# Fitting a nanobody to the helices of a DUF721 protein

How does an antibody loop get a hold on helices that mix greasy and polar side chains? This site, on a DUF721 domain-containing protein from Thermoflexibacter ruber, places methionine, leucine and isoleucine beside glutamate, serine and tyrosine. A nanobody must cover nonpolar surface without leaving polar groups stranded.

Target sequence: MRQSEVSSLGEAIDAYLKAYRLKDRYQEAGIVVSWTELMGAPIARYTQRIFIKNKTLFVEISSAPLKNELLMSKNQIIKILNQNAGGNLVEEVIFL

Starting nanobody: QVQLVESGGGLVQAGGSLRLSCAASGSTSSINVYGWYRQAPGKQRDFLAVILSAGGTDYADSVKGRFTISRDNAKNTAYLQMNSLKVEDTAVYYCAAIQFGGGRFEYWGQGTQVTVSS

In silico complex, binder last:
């Protein structure tokens, strides 16, 4: 990402990092809410950690049988998540 | 769309047994996950049991050994066999289902009352 030519270099870097981190946290919170609301209580119970990086959604599932169940439906899960977001937010899902 | 209808609730004496049914209707796609939950007055909805399409199950510690979840995929129906019932089991019992092929993943029934008297 290209750095802005403003004030002192240190101040510009700090502002950039704060804006970037707020954006990241907002995106992660939105994904967690979408996952929980869309997948429902039976699946949310076993979801330990969820985050998105470069349009890849990482979901840690504490049940191996459920992880296998979700893998079999991965494309439908991606489709529904993107439909709810109104865009192409997720291109891939990896179950940890 | 999927509709879930619970049945089999009622009044039973402590130590008794009940079998709840959850019949799924609507969309022809198979249900991926069934779950059973309950809610006593003034309490949050509690997890009881879950069963996956391949038959894997999990239970809340409070009901292990007393409750058994099962499913009949040909009938699109899940069951909860409840044995050795206690007064503390008194609640409204809810069936939940997850279906990934539909437009919405999670569906809930309207619940069935189970009352255990001493």
């Amino acid at each position: 990402m290209r750095q802005s030519e403003v004030s002192s270099l240190g101040e510009a870097i700090d502002a950039y990092l704060k804006a970037y981190r707020l954006k990241d946290r907002y995106q992660e919170a939105g994904i967690v809410v979408s996952w929980t609301e869309l997948m429902g209580a039976p699946i949310a119970r076993y979801t330990q950690r969820i985050f998105i990086k470069n349009k890849t959604l990482f979901v840690e599932i504490s049940s191996a049988p459920l992880k296998n169940e979700l893998l079999m439906s991965k494309n439908q899960i991606i489709k529904i998540l993107n439909q709810n977001a109104g865009g192409n937010l997720v291109e891939e899902v990896i179950f940890l | 769309q999927v509709q879930l209808v619970e049945s089999g609730g009622g009044l039973v004496q402590a130590g008794g047994s009940l079998r709840l049914s959850c019949a799924a209707s609507g969309s022809t796609s198979s249900i991926n996950v069934y779950g059973w939950y309950r809610q006593a007055p003034g309490k949050q909805r509690d997890f009881l049991a879950v069963i996956l399409s391949a038959g894997g199950t999990d239970y809340a510690d409070s009901v292990k050994g007393r409750f058994t979840i099962s499913r009949d995929n040909a009938k699109n129906t899940a069951y909860l066999q409840m044995n050795s019932l206690k007064v503390e089991d008194t609640a409204v019992y809810y069936c939940a289902a997850i279906q990934f092929g539909g437009g919405r993943f999670e569906y809930w029934g309207q619940g069935t009352q189970v009352t255990v008297s001493s």

Numbering is sequential along each chain, not by an antibody scheme. All structures, and all verdicts on whether a change helps, hurts or preserves binding, are computed rather than measured. Each step modifies the incumbent, the best design so far, and is compared with it. Changed residues always belong to the binder.

## Step 1: Ile98 to Val

Ile98 to Val is expected to leave binding about as it is. The shorter CDR3 side chain still rests on target Pro42 and Ile43, although binder Phe100 loses touch with target Ile43 and Ile77. The extra methyl group appears dispensable, but the incumbent stays.

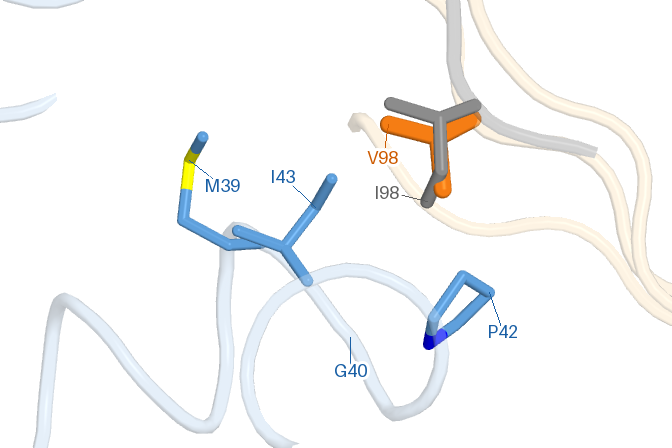
Ile98 to Val near Pro42 and Ile43, with the old side chain gray, the new one orange and target residues blue. In every panel, a dashed line is a polar contact in that particular model; the text counts only contacts that most of the models share.

## Step 2: Ser53 to Arg, Asp58 to Glu

Should the binder carry these changes, its predicted affinity falls sharply. In the incumbent's CDR2, Ser53 hydrogen-bonds to target Glu69 and Asp58 to target Tyr46. The variant has no reliable placement. Longer side chains may overshoot these partners, even with suitable charges, but either change could be responsible.

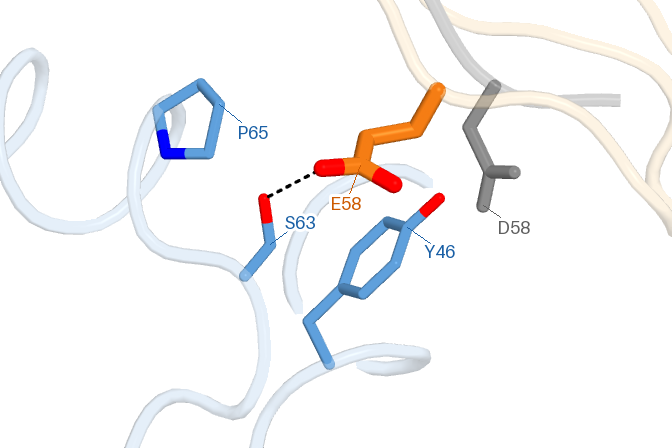
Asp58 to Glu near target Tyr46, Ser63 and Pro65.

## Step 3: Phe100 to Gln, Phe105 to Gly

This pair yields a binder modelled to grip far less firmly, with no dependable pose. In the incumbent's CDR3, Phe100 lies against target Ile43, Leu70, Ser73 and Ile77, while Phe105 covers target Leu38, Met39, Ile77 and Ile80. Removing both rings probably sacrifices too much nonpolar contact.

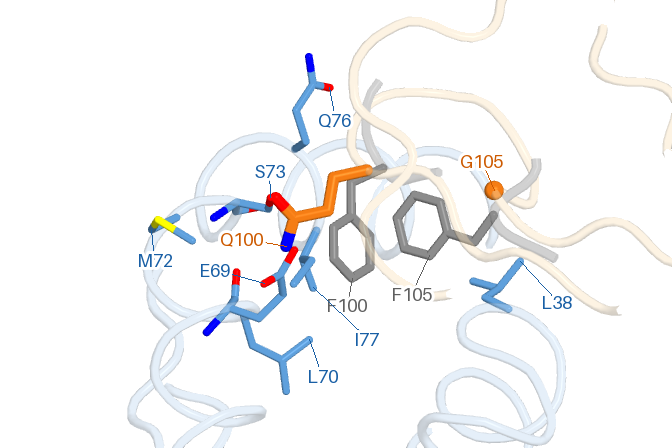
Phe100 to Gln and Phe105 to Gly, overlaid on the earlier pose near target Leu38, Leu70 and Ile77.

## Step 4: Phe100 to Pro, Phe105 to Tyr

These changes are expected to weaken binding greatly, and the binder's position becomes uncertain. Proline shortens the reach of position 100 and constrains the loop, while tyrosine brings a hydroxyl toward a greasy patch. Their effects cannot be separated.

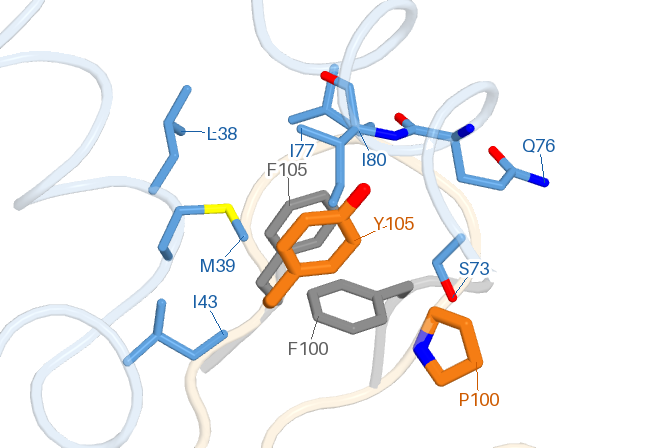
Phe100 to Pro and Phe105 to Tyr, overlaid on the earlier pose near target Met39, Ile43 and Ile77.

## Step 5: Gly56 to Asp, Gly101 to Ser

With this pair, predicted affinity rises. Gly56 in CDR2 has no steady contact, whereas aspartate leans on target Pro65. In CDR3, position 101 only grazes target Gln76 either way. The added contact may help, as may stiffer loops, though neither change is isolated. Both enter the incumbent.

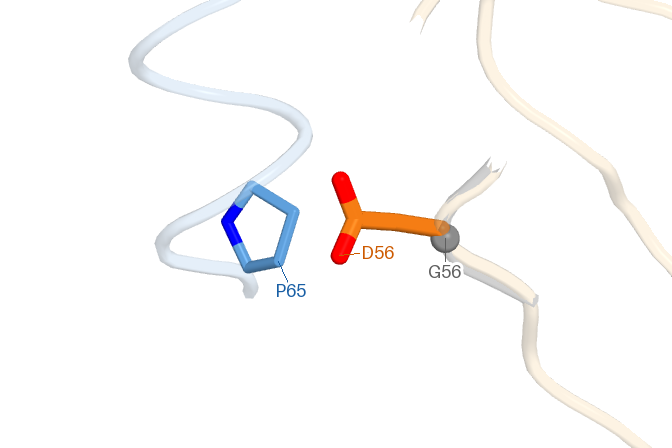
Gly56 to Asp beside target Pro65.

## Step 6: Ile98 to Ser

Ile98 to Ser gives a much looser modelled grip and no trustworthy pose. Isoleucine and valine both sit on target Pro42 and Ile43, so this position seems to tolerate trimming but not a small polar side chain.

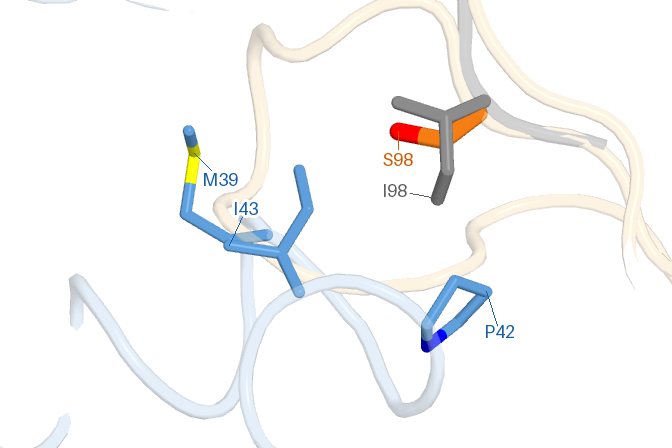
Ile98 to Ser, overlaid on the earlier pose near target Met39, Pro42 and Ile43.

## Step 7: Ala54 to Lys, Phe100 to Ile, Phe105 to Leu

Together these are expected to leave binding roughly unchanged. Ala54 in CDR2 only brushes target Glu69, while lysine reaches target Met72. Ile100 keeps target Ser73 and Ile77, gains Gln76 and gives up Ile43 and Leu70. Leu105 retains target Leu38, Met39 and Ile80 but not Ile77. Aliphatic groups can apparently stand in for the rings here, perhaps with help from the lysine. The incumbent stays.

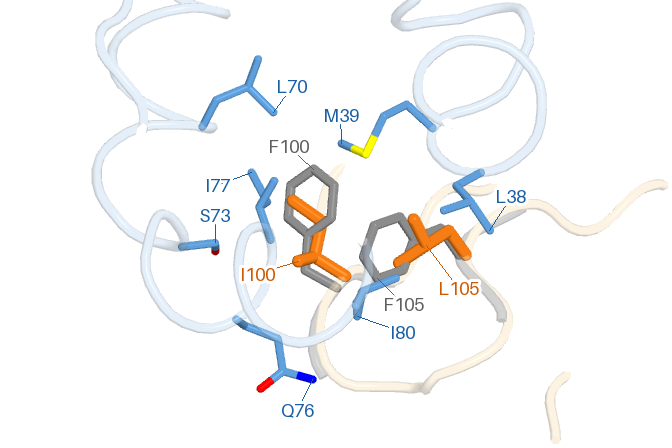
Phe100 to Ile and Phe105 to Leu near target Leu38, Ser73, Ile77 and Ile80.

## Step 8: Ser53 to Arg, Phe100 to Tyr

Should the binder carry these, its computed affinity drops steeply. No convincing pose emerges. The incumbent's Ser53 bonds to target Glu69 through both side chain and backbone, an arrangement arginine may disrupt. Arg53 also appears in step 2, which makes it suspect, but burying a tyrosine hydroxyl could be costly too.

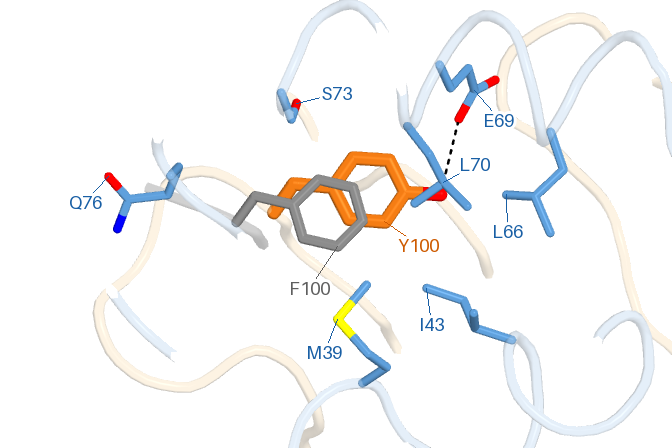
Phe100 to Tyr near target Ile43, Leu70 and Ser73.

## Step 9: Ser53 to His, Asp58 to Trp

The resulting binder is predicted to hold far less firmly and lacks a credible placement. Rings replace the compact hydrogen-bonding partners of target Glu69 and Tyr46. As in step 2, added bulk is a plausible cause.

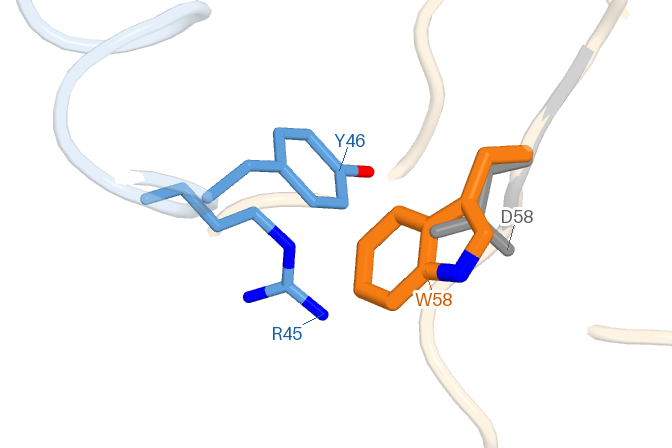
Asp58 to Trp, overlaid on the earlier pose near target Arg45 and Tyr46.

## Step 10: Val33 to Ile

Val33 to Ile is expected to improve binding. Valine in CDR1 just skims target Pro42, whereas isoleucine packs against target Ile43 and Glu69. The added methyl group probably fills spare room at the interface. Ile33 joins the incumbent.

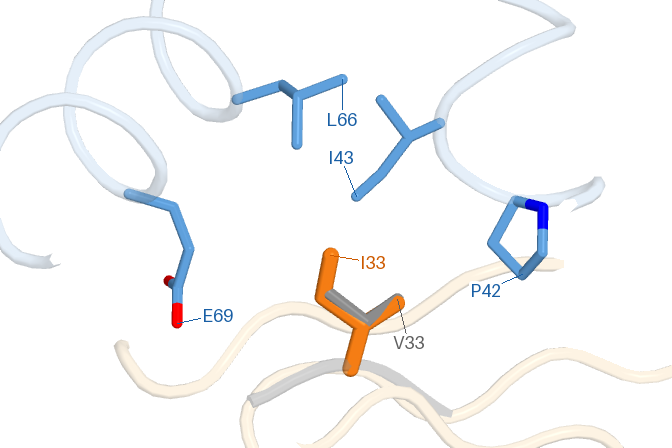
Val33 to Ile near target Pro42, Ile43, Leu66 and Glu69.

## Step 11: Phe100 to Pro, Phe105 to Tyr

On the updated incumbent, this pair again lowers predicted affinity sharply and leaves the pose unresolved. The incumbent's Phe100 now also reaches target Met39. Gains elsewhere evidently do not make up for disturbing this nonpolar packing.

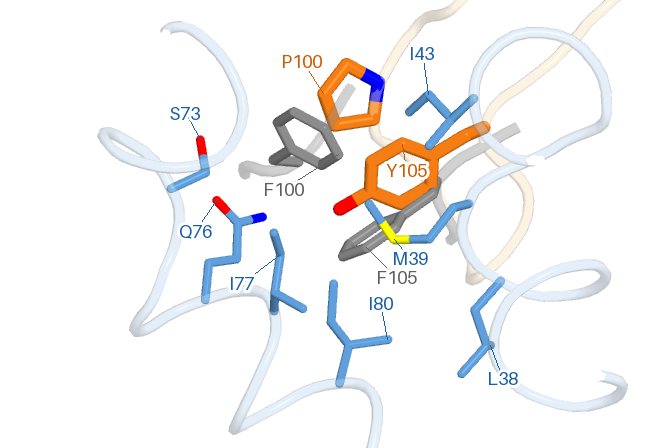
Phe100 to Pro and Phe105 to Tyr near target Met39, Ile43 and Ile80.

## Step 12: Ala96 to His

Ala96 to His yields a far weaker modelled grip. At the base of CDR3, alanine hardly meets target Pro42, while histidine presses on it. Binder Val50 shifts from target Tyr46 to Pro42, and binder Glu106 loses its contact with target Gly40 and its hydrogen bond to the Ala41 backbone. The ring seems to wedge its neighbors out of position.

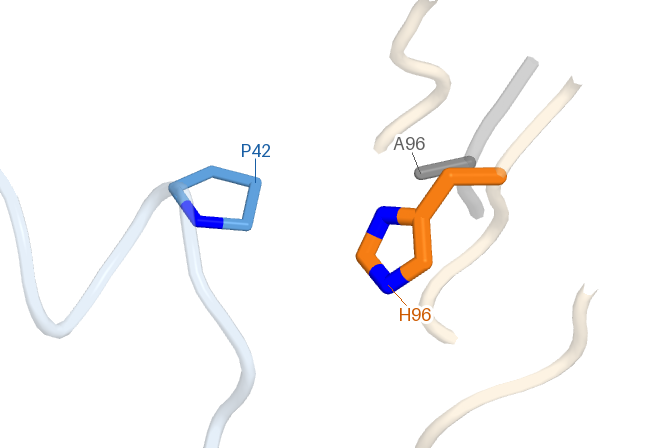
Ala96 to His beside target Pro42.

## Step 13: Val50 to Ala, Phe100 to Ser

These changes are expected to weaken binding severely, and no reliable pose results. Val50 in CDR2 normally meets target Tyr46, and Phe100 spans the hydrophobic patch. Shrinking both likely leaves gaps, in unknown proportion.

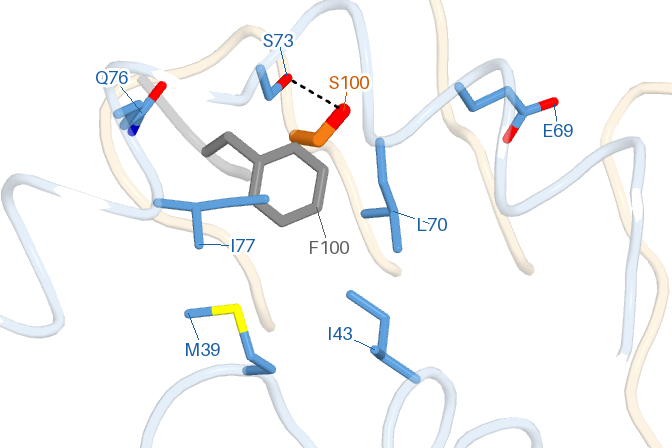
Phe100 to Ser near target Ile43, Leu70 and Ile77.

## Step 14: Leu52 to Ile, Phe100 to Leu

With these changes, computed affinity falls. Ile52 in CDR2 keeps target Pro65 and Leu66 and adds Tyr46, but Leu100 retains only target Leu70 and Ser73. Binder Ser53 loses its backbone bond to target Glu69, and Asp58 its packing on target Tyr46. New contacts, including a backbone bond from binder Gly102 to target Gln76, apparently do not compensate.

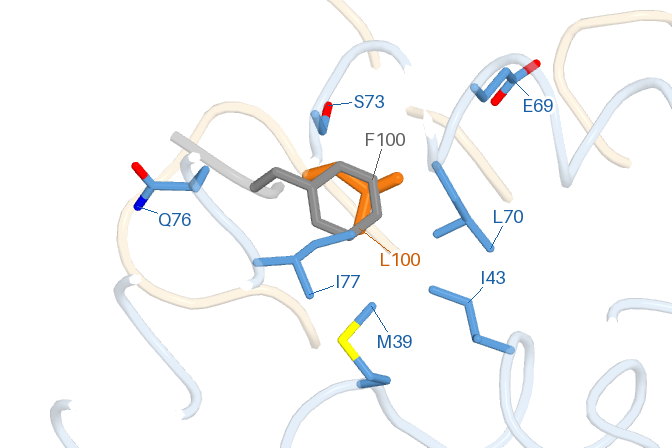
Phe100 to Leu near target Ile43, Leu70 and Ser73.

## Step 15: Leu52 to Tyr, Phe100 to Asn

This variant is predicted to grip much less firmly. Tyr52 keeps leucine's contacts and hydrogen-bonds to target Ser63. Asn100 bonds to target Ser73 but abandons Met39, Ile43, Leu70 and Ile77, and binder Ile33 slips off target Ile43. The new hydrogen bonds seem a poor trade for nonpolar burial.

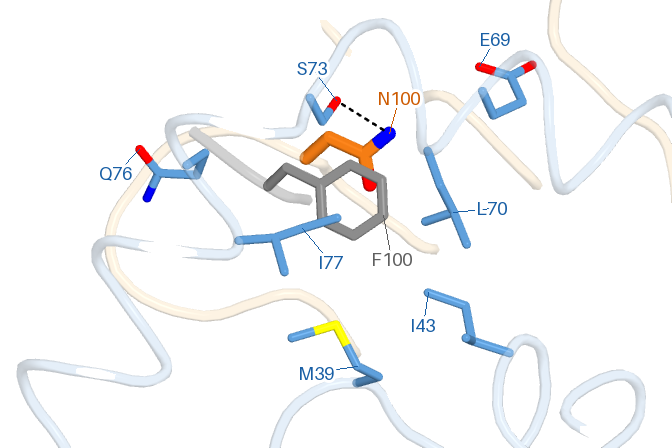
Phe100 to Asn near target Ile43, Leu70, Ser73 and Ile77.

## Step 16: Ala54 to Lys, Ile98 to Val, Phe105 to Gly

This combination is expected to improve binding. Lys54 again reaches target Met72, and Val98 keeps isoleucine's contact with target Pro42. Gly105 surrenders the ring's packing and merely grazes target Leu38, while binder Phe100 gains target Gln76. The contacts do not fully explain the gain, and no single change earns the credit. Gly105 is tolerated here, which hints that Gln100 was the larger problem in step 3. All three changes enter the incumbent.

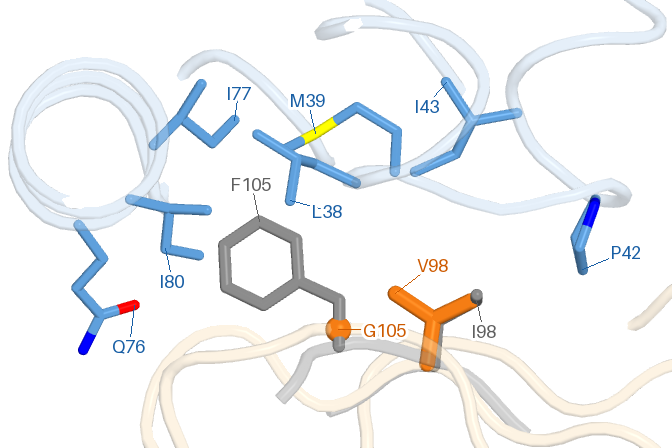
Phe105 to Gly and Ile98 to Val near target Leu38, Pro42 and Ile80.

## The resulting design

The best design is that of step 16, carrying Ile33, Lys54, Asp56, Val98, Ser101 and Gly105. It is predicted to bind far better than the start, through a confidently modelled interface.

Final nanobody: QVQLVESGGGLVQAGGSLRLSCAASGSTSSINIYGWYRQAPGKQRDFLAVILSKGDTDYADSVKGRFTISRDNAKNTAYLQMNSLKVEDTAVYYCAAVQFSGGRGEYWGQGTQVTVSS

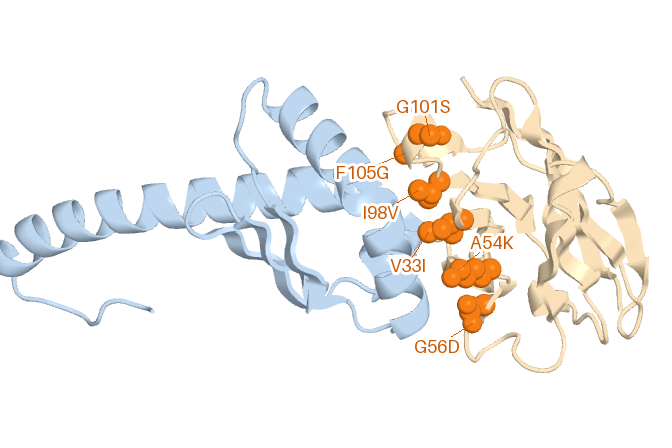
The final complex, with the target pale blue, the binder pale orange and side chains that differ from the start as orange spheres.

## What this target wants

The predictions favor a large nonpolar side chain at binder position 100, where phenylalanine ends up spanning target Met39, Ile43, Leu70, Ser73, Gln76, Ile77 and Ile80. Around target Pro42 and Ile43, they favor isoleucine at 33, valine or isoleucine at 98, and a small residue at 96. Position 105 can do without its ring in the final setting.

The favored designs keep binder Asn32 and Ser53 bonded to target Glu69, Asp58 to Tyr46, and Glu106 to the Ala41 backbone. Binder Tyr37, Phe47, Val50 and Leu52 supply further packing, while Lys54 and Asp56 extend it to target Met72 and Pro65.

The predictions argue against serine at 98 and histidine at 96. They also disfavor polar residues or proline at 100 and larger residues at 53 and 58, though these appear only alongside other changes.